Scientist: The target is a DUF4440 domain-containing protein from Pseudomonas: MSMQMKARIRELEARLHQREVQLDESILRALLAEGFVEFGASGQVWTKTDVITGLQNEAFVARTIHDFELRELAADIVLATYRCGSSSADGVVSFSLRSSIWRKHLDDWQMVFHQGTKIPSLL

The starting nanobody, numbered sequentially along its chain, is: QVQLQESGGGLVQAGGSLRLSCAASGTFLRIEEMGWYRQAPGKEREFVAAIESNGVRDYADSVKGRFTISRDNAKNTVYLQMNSLKPEDTAVYYCAVSILNRKTLRERLYWGQGTQVTVSS

Modelled complex:
């Protein structure tokens, strides 16, 4: 897995957390693969359409990416893992572990799968 | 953790040469790949060159034949020899290092803080 590939996938993961990207249906449809599924940190299952609709209709949650790591599972298939900090408008901060599967499509990458796992708050 | 220290930047006339270095320090499991990116004002950060632990090298088309990447595994240091420099090479140059966790087979990419290279006409 080339350094360019690693840097690009990190950039794409970060783009999905940006407000302007989350509000742009055409960008989301380009970044999410057909058949995309997310297992949300709260245990709900989201299809591609559910994610696009939800991001456009829900309040923004600012997110930060920590400990971002990559593993090439096969040619053109990459696993990304990280710890995610989430800040609501109330200033409450929560953390989750995240995993994504990216697959190369044409000249760029699409997210095929995303999963969040809630981390209990520290005292 | 991992710390990256770049050096060797500066001001040079077109046609001149510079050698950048980046030393990685800290606790490592395995440095898989070391390389360089650059960012000119108002532009996106772009790939320059990389070298794998096995010695395989990769270069951006814009620098092939002018830049040479090498590494010293004993010092955990990567070098970029930049020859025939052009004003278009003016940028902040960032060291990048990929470290492999052998138990999990996952890689983490680290960035340096950057060193300025300015090529005057």
């Amino acid at each position: 897995m080339s350094m360019q590939m690693k840097a690009r996938i990190r950039e794409l993961e970060a783009r999905l957390h940006q407000r302007e990207v989350q509000l742009d249906e055409s960008i989301l449809r380009a970044l999410l693969a057909e058949g995309f599924v997310e297992f949300g940190a709260s245990g709900q299952v989201w299809t591609k359409t559910d994610v696009i609709t939800g991001l456009q209709n829900e309040a923004f949650v600012a997110r930060t990416i920590h400990d971002f790591e990559l593993r090439e599972l096969a040619a053109d298939i990459v696993l990304a893992t990280y710890r995610c900090g989430s800040s609501s408008a109330d200033g409450v901060v929560s953390f989750s572990l995240r995993s994504s599967i990216w697959r190369k499509h044409l000249d760029d990458w699409q997210m095929v799968f995303h999963q969040g796992t809630k981390i209990p708050s520290l005292l | 953790q991992v710390q990256l220290q770049e050096s060797g930047g500066g001001l040079v006339q077109a046609g001149g040469s510079l050698r950048l270095s980046c030393a990685a320090s800290g606790t490592f499991l395995r440095i898989e790949e070391m390389g360089w990116y650059r960012q000119a004002p108002g532009k996106e950060r772009e790939f320059v060159a990389a070298i794998e632990s096995n010695g395989v090298r990769d270069y951006a088309d814009s620098v092939k034949g002018r830049f040479t990447i090498s590494r010293d595994n004993a010092k955990n240091t990567v070098y970029l020899q930049m020859n025939s420099l052009k004003p278009e090479d003016t940028a902040v140059y960032y060291c990048a290092v990929s470290i492999l966790n052998r138990k999990t087979l996952r890689e983490r990419l680290y960035w340096g803080q950057g060193t300025q290279v300015t090529v005057s006409s």

Colleague: Every structure and binding effect we discuss is a computational prediction, not a measurement.

Scientist: What does Ser98→Asp do in the nanobody's CDR3?

Colleague: That variant is predicted to bind worse than the starting design. Ser98 donates or accepts a hydrogen bond at the target's Lys6. Aspartate might seem a natural partner for lysine, but the variant has no reliable docked position, so its contacts can't tell us why. Serine stays.

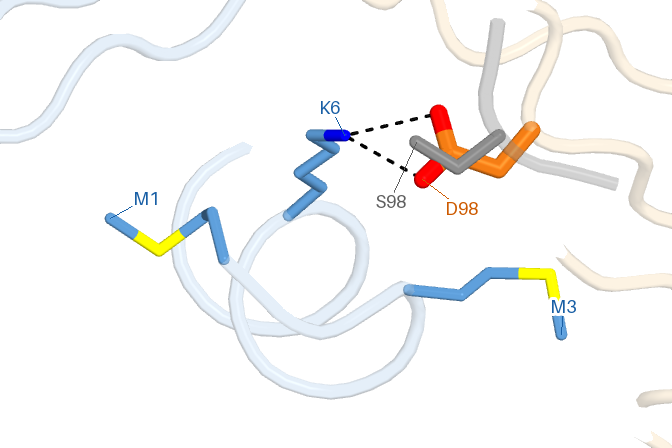
Ser98→Asp is shown near target Met1, Met3 and Lys6, with the old side chain gray, the new one orange and target residues blue. Dashes in these pictures mark polar contacts in a single prediction; the text goes by what most predictions agree on, which may be fewer bonds.

Scientist: And Val97→Ala, next door?

Colleague: It is predicted to bind far worse. Val97 only grazes the target's Met3, and with alanine the complex can't be placed with confidence. So faint a contact hardly explains the loss. Valine may instead support the base of CDR3, and we keep it.

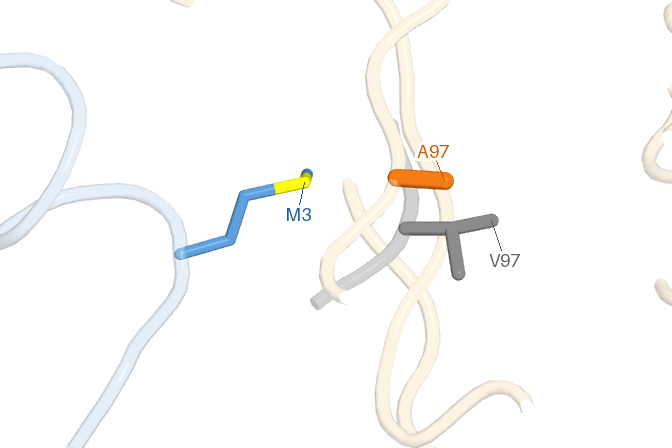
Val97→Ala is shown with target Met3.

Scientist: What about Glu33→Ile + Leu109→Lys?

Colleague: The pair is predicted to bind much worse, so neither is kept. Glu33, in CDR1, lies against the target's Met3, hydrogen-bonds to its backbone and forms a salt bridge with Lys6. Leu109, in CDR3, covers target Met3 and Ala7. Isoleucine can't make those polar bonds, and lysine brings charge to a greasy patch. Either could hurt, but no dependable complex emerges and we can't divide the blame.

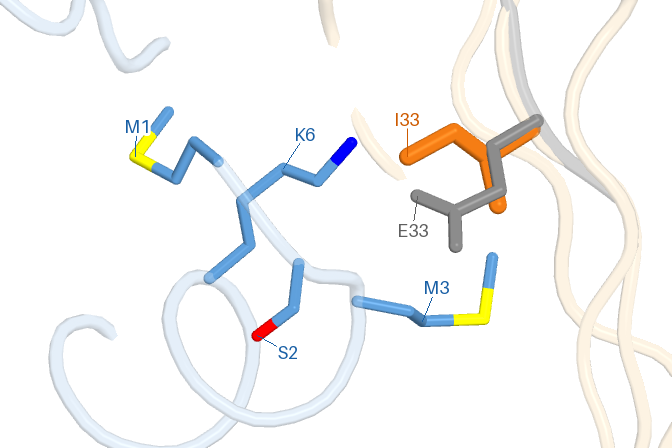
Glu33→Ile is shown with target Met1, Ser2, Met3 and Lys6, the variant laid onto the earlier design's pose.

Scientist: How does Glu107→Tyr fare in CDR3?

Colleague: Far worse binding is predicted than for the starting design. Glu107 rests against the target's Lys6 and forms a salt bridge with it, while its backbone hydrogen-bonds to that of target Leu70. Tyrosine would give up the charge pairing, but the variant's placement is too uncertain to pin the loss on that. The starting design remains our reference.

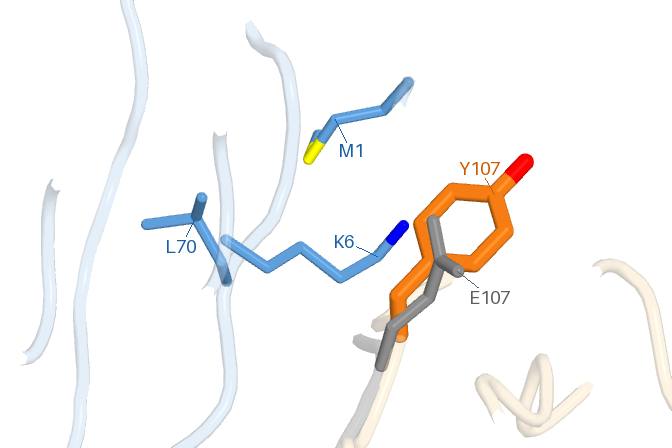
Glu107→Tyr is shown with target Met1, Lys6 and Leu70.

Scientist: Over in CDR2, what happens with Glu52→Lys?

Colleague: This one is predicted to bind better, and it becomes the best design so far. Glu52 has no consistent contact with the target, and the lysine just brushes target Met1 and Ser2. That says little about the gain. Reversing the charge may ease crowding among the nanobody's own acidic residues, such as Glu32 and Glu33, but that is an inference.

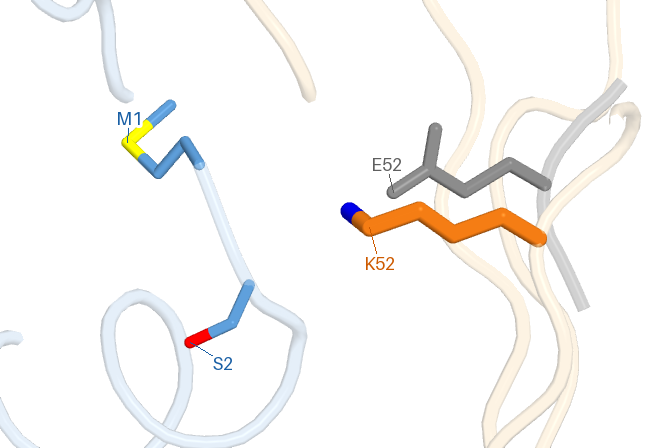
Glu52→Lys is shown with target Met1 and Ser2.

Scientist: With Lys52 in place, what does Glu33→Tyr do?

Colleague: The variant is predicted to bind far worse than the best design so far. It replaces the glutamate that engages the target's Met3 and Lys6, and no convincing docking arrangement remains. With nothing else changed, this does implicate position 33. A bulky ring probably can't reproduce the fit against Met3 and the hydrogen bond to its backbone, so Glu33 stays.

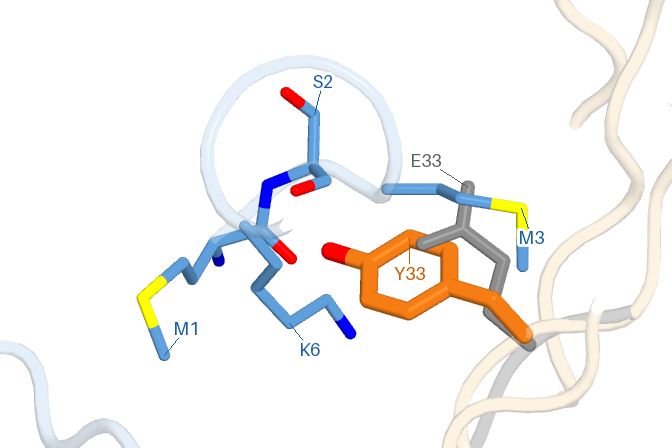
Glu33→Tyr is shown with target Met1, Ser2, Met3 and Lys6, the variant laid onto the earlier design's pose.

Scientist: Back in CDR3, what about Arg106→Phe?

Colleague: It is predicted to bind better. In the starting design, Arg106 has a salt bridge with the target's Glu69 and a hydrogen bond to Thr81, but in the Lys52 design it merely leans on Glu69 and Leu70. Phenylalanine keeps those contacts and also reaches target Arg71, Leu79 and Thr81. These strand residues offer nonpolar surface, including the hydrocarbon stems of the charged side chains, which probably suits a flat ring. Phe106 joins Lys52 in the best design so far.

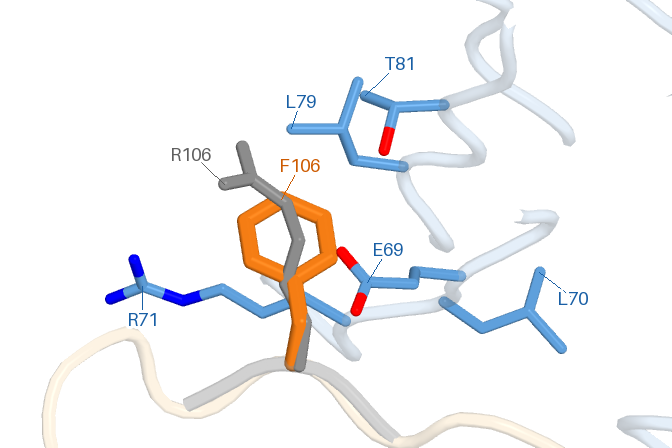
Arg106→Phe is shown with target Glu69, Leu70, Arg71, Leu79 and Thr81.

Scientist: What does Ser98→Asp do on this background?

Colleague: Here it is predicted to bind far worse. The aspartate does turn serine's hydrogen bond with target Lys6 into a salt bridge. Elsewhere, though, the nanobody's Ala50 loses contact with target Met3, Asp58 loses its hydrogen bond to Gln4, and Glu107 parts from Met1. My reading of both aspartate variants is that a charge fits poorly here and can disturb the surrounding interface. We keep Ser98.

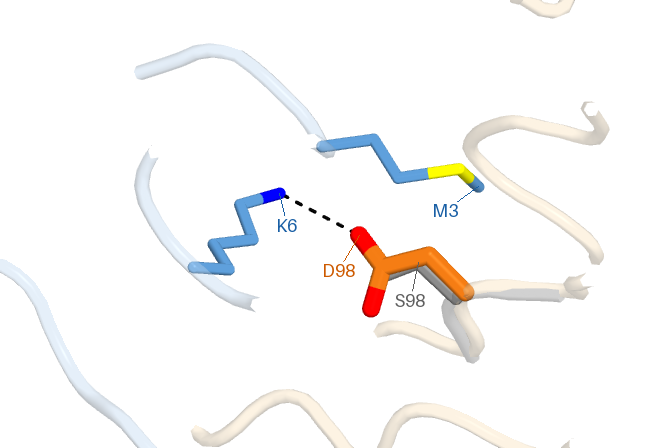
Ser98→Asp is shown with target Met3 and Lys6.

Scientist: And Leu109→Ile?

Colleague: That is predicted to bind worse, so leucine stays. Leu109 sits against Met3, Lys6 and Ala7 on the target's helix. Isoleucine retains Lys6 and Ala7 but loses Met3, and the nanobody's Trp111 loses Ala7. The two side chains are similarly hydrophobic, so shape is the likely issue: isoleucine branches closer to the backbone and fills the space differently.

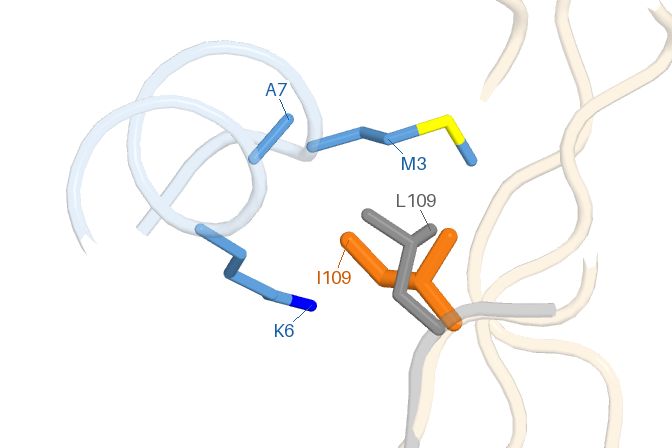
Leu109→Ile is shown with target Met3, Lys6 and Ala7.

Scientist: What comes of Gly35→Trp, at the end of CDR1?

Colleague: The prediction is much worse binding, and the mutation is dropped. Gly35 makes only glancing contact with the target's Met3, and the tryptophan variant has no trustworthy bound arrangement. Having no side chain, glycine may leave room for the methionine, which a large ring would take up.

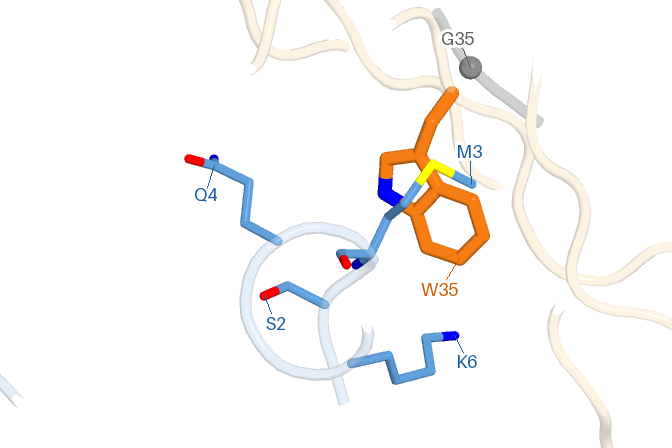
Gly35→Trp is shown with target Ser2, Met3, Gln4 and Lys6, the variant laid onto the earlier design's pose.

Scientist: How does Glu107→Tyr behave with Lys52 and Phe106 present?

Colleague: It is predicted to bind about as well as the best design so far. Like glutamate, tyrosine lies against target Met1 and Lys6 and keeps the backbone hydrogen bond with Leu70. The Lys6 salt bridge disappears, as do the contacts of nanobody Ala50 with target Met3 and Trp111 with Ala7. The same mutation fared very badly in the starting design, so perhaps the interface now depends less on that salt bridge. With no gain, tyrosine isn't adopted.

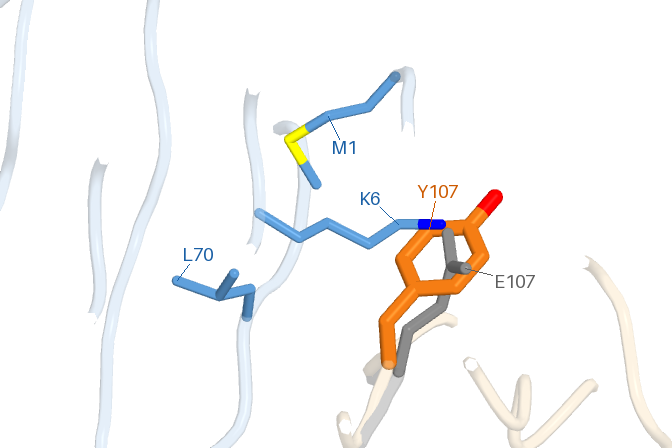
Glu107→Tyr is shown with target Met1, Lys6 and Leu70.

Scientist: What about Glu33→Met + Leu105→Tyr?

Colleague: Together they are predicted to bind far worse, and neither is carried forward. At this stage Glu33 still touches the target's Met3 and hydrogen-bonds to its backbone, while Leu105, in CDR3, rests on target Arg71. The variant can't be docked with any certainty. Losing Glu33 is a plausible cause, given its other replacements, but we can't separate that from the effect of Tyr105.

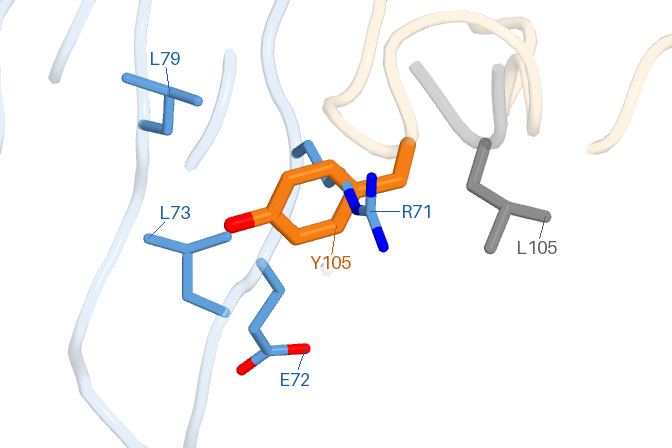
Leu105→Tyr is shown with target Arg71, Glu72, Leu73 and Leu79, the variant laid onto the earlier design's pose.

Scientist: And Gly35→Phe?

Colleague: This variant is predicted to bind far worse. Glycine's light touch on target Met3 gives way to a complex with no well-defined position. Phenylalanine is smaller than tryptophan but still bulky, so both results fit the idea that Met3 needs this space. Gly35 stays.

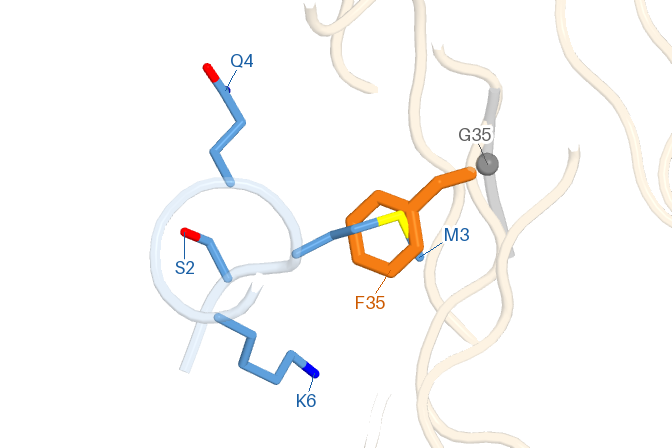
Gly35→Phe is shown with target Ser2, Met3, Gln4 and Lys6, the variant laid onto the earlier design's pose.

Scientist: What happens with Leu105→Gly + Glu107→Ser?

Colleague: The combination is predicted to bind better and becomes the best design so far. Where Leu105 rests on the target's Arg71, glycine only skims Leu70 and Arg71. Ser107 gives up glutamate's contact with target Met1 and swaps the Lys6 salt bridge for a hydrogen bond, keeping the backbone bond to Leu70. The nanobody's Glu32 now forms a salt bridge with Lys6, although Ala50 loses target Met3 and Trp111 loses Ala7. Smaller residues may let the loop settle and admit Glu32, but neither mutation can be credited alone.

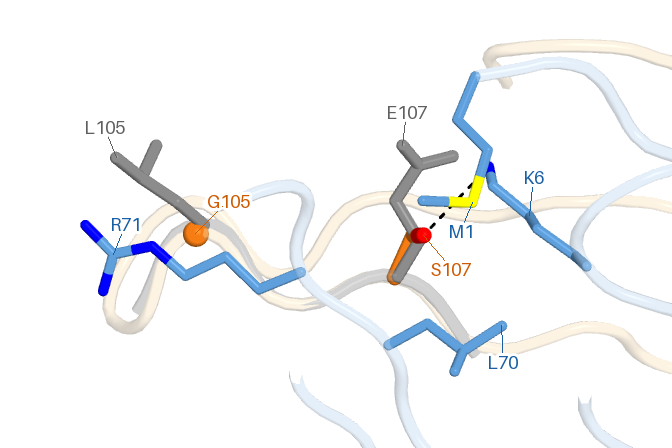
Leu105→Gly + Glu107→Ser is shown with target Met1, Lys6, Leu70 and Arg71.

Scientist: What does Arg108→His do, further along CDR3?

Colleague: Worse binding is predicted. Arg108 lies along the target's Asp67 and Glu69 and forms salt bridges with both. Histidine still touches them but makes neither bridge. It is shorter and mostly uncharged at neutral pH, which probably makes it a poorer match for this acidic patch. We keep arginine.

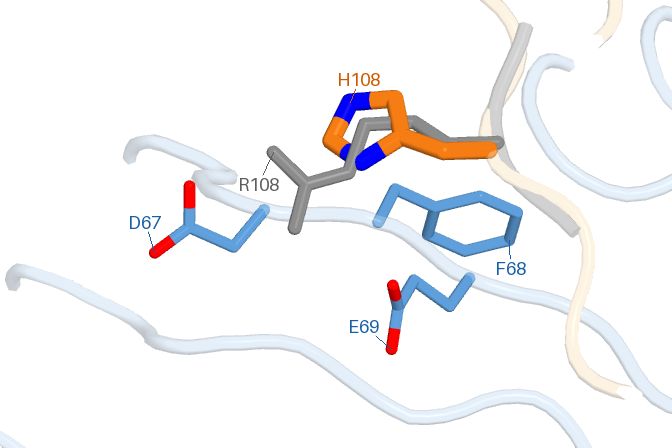
Arg108→His is shown with target Asp67, Phe68 and Glu69.

Scientist: And Gly105→Glu?

Colleague: Predicted binding is essentially unchanged. Glycine hardly contacts target Leu70 and Arg71, whereas glutamate lies against Arg71 and forms a salt bridge with it. Meanwhile, the backbone of the nanobody's Thr104 loses its hydrogen bond to that same arginine. One interaction may simply offset the other, and Gly105 stays.

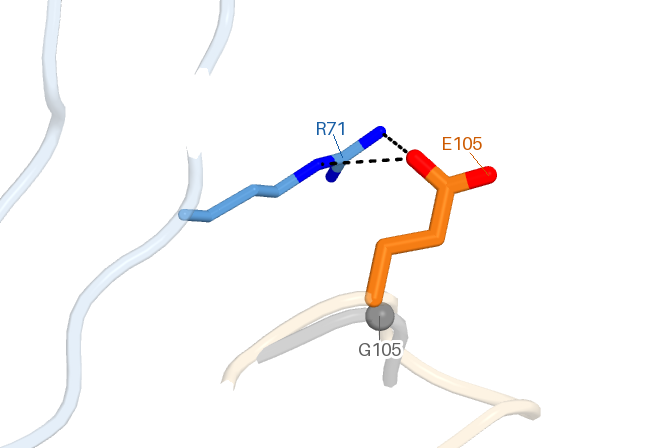
Gly105→Glu is shown with target Arg71.

Scientist: So which design is best overall?

Colleague: The one carrying Glu52→Lys + Leu105→Gly + Arg106→Phe + Glu107→Ser. It is predicted to bind far better than the starting design, with a confidently modelled interface. Its sequence is: QVQLQESGGGLVQAGGSLRLSCAASGTFLRIEEMGWYRQAPGKEREFVAAIKSNGVRDYADSVKGRFTISRDNAKNTVYLQMNSLKPEDTAVYYCAVSILNRKTGFSRLYWGQGTQVTVSS

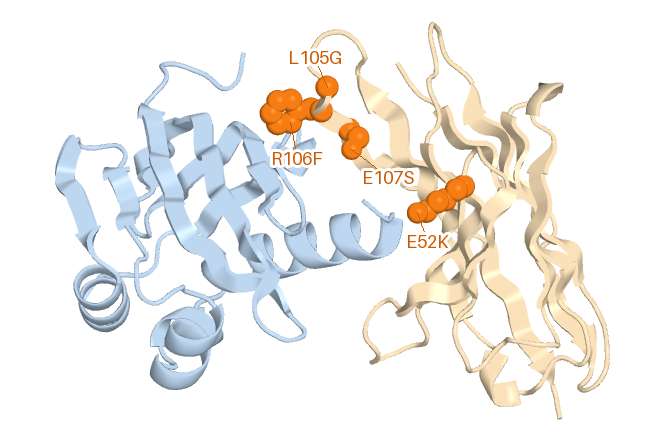
The whole final complex is shown with the target pale blue, the nanobody pale orange and the side chains that differ from the start as orange spheres.

Scientist: What does this target want from a binder?

Colleague: The predictions favor a close fit around the target's helix at Met3, Gln4, Lys6 and Ala7. The nanobody's Tyr37, Ala96 and Leu109 surround Met3, with Glu33 bonding to its backbone and Gly35 apparently leaving it room. Phe47 and Asp58 meet Gln4. Target Lys6 pairs with Glu32 and takes hydrogen bonds from the small, neutral Ser98 and Ser107. At binder position 52, lysine is favored over glutamate.

Along the target's strands and the adjoining loop, they favor an aromatic ring at binder position 106 reaching Leu79 and its neighbors, arginine at 108 for Asp67 and Glu69, and a backbone hydrogen bond from 107 to Leu70. Position 105 accepts glycine or glutamate about equally.

They argue against bulky rings at binder position 35, replacing Glu33, shrinking Val97, aspartate at 98, histidine at 108 and even isoleucine at 109. A new salt bridge isn't enough on its own: those at 98 and 105 each come with contacts lost elsewhere, and neither improves predicted binding.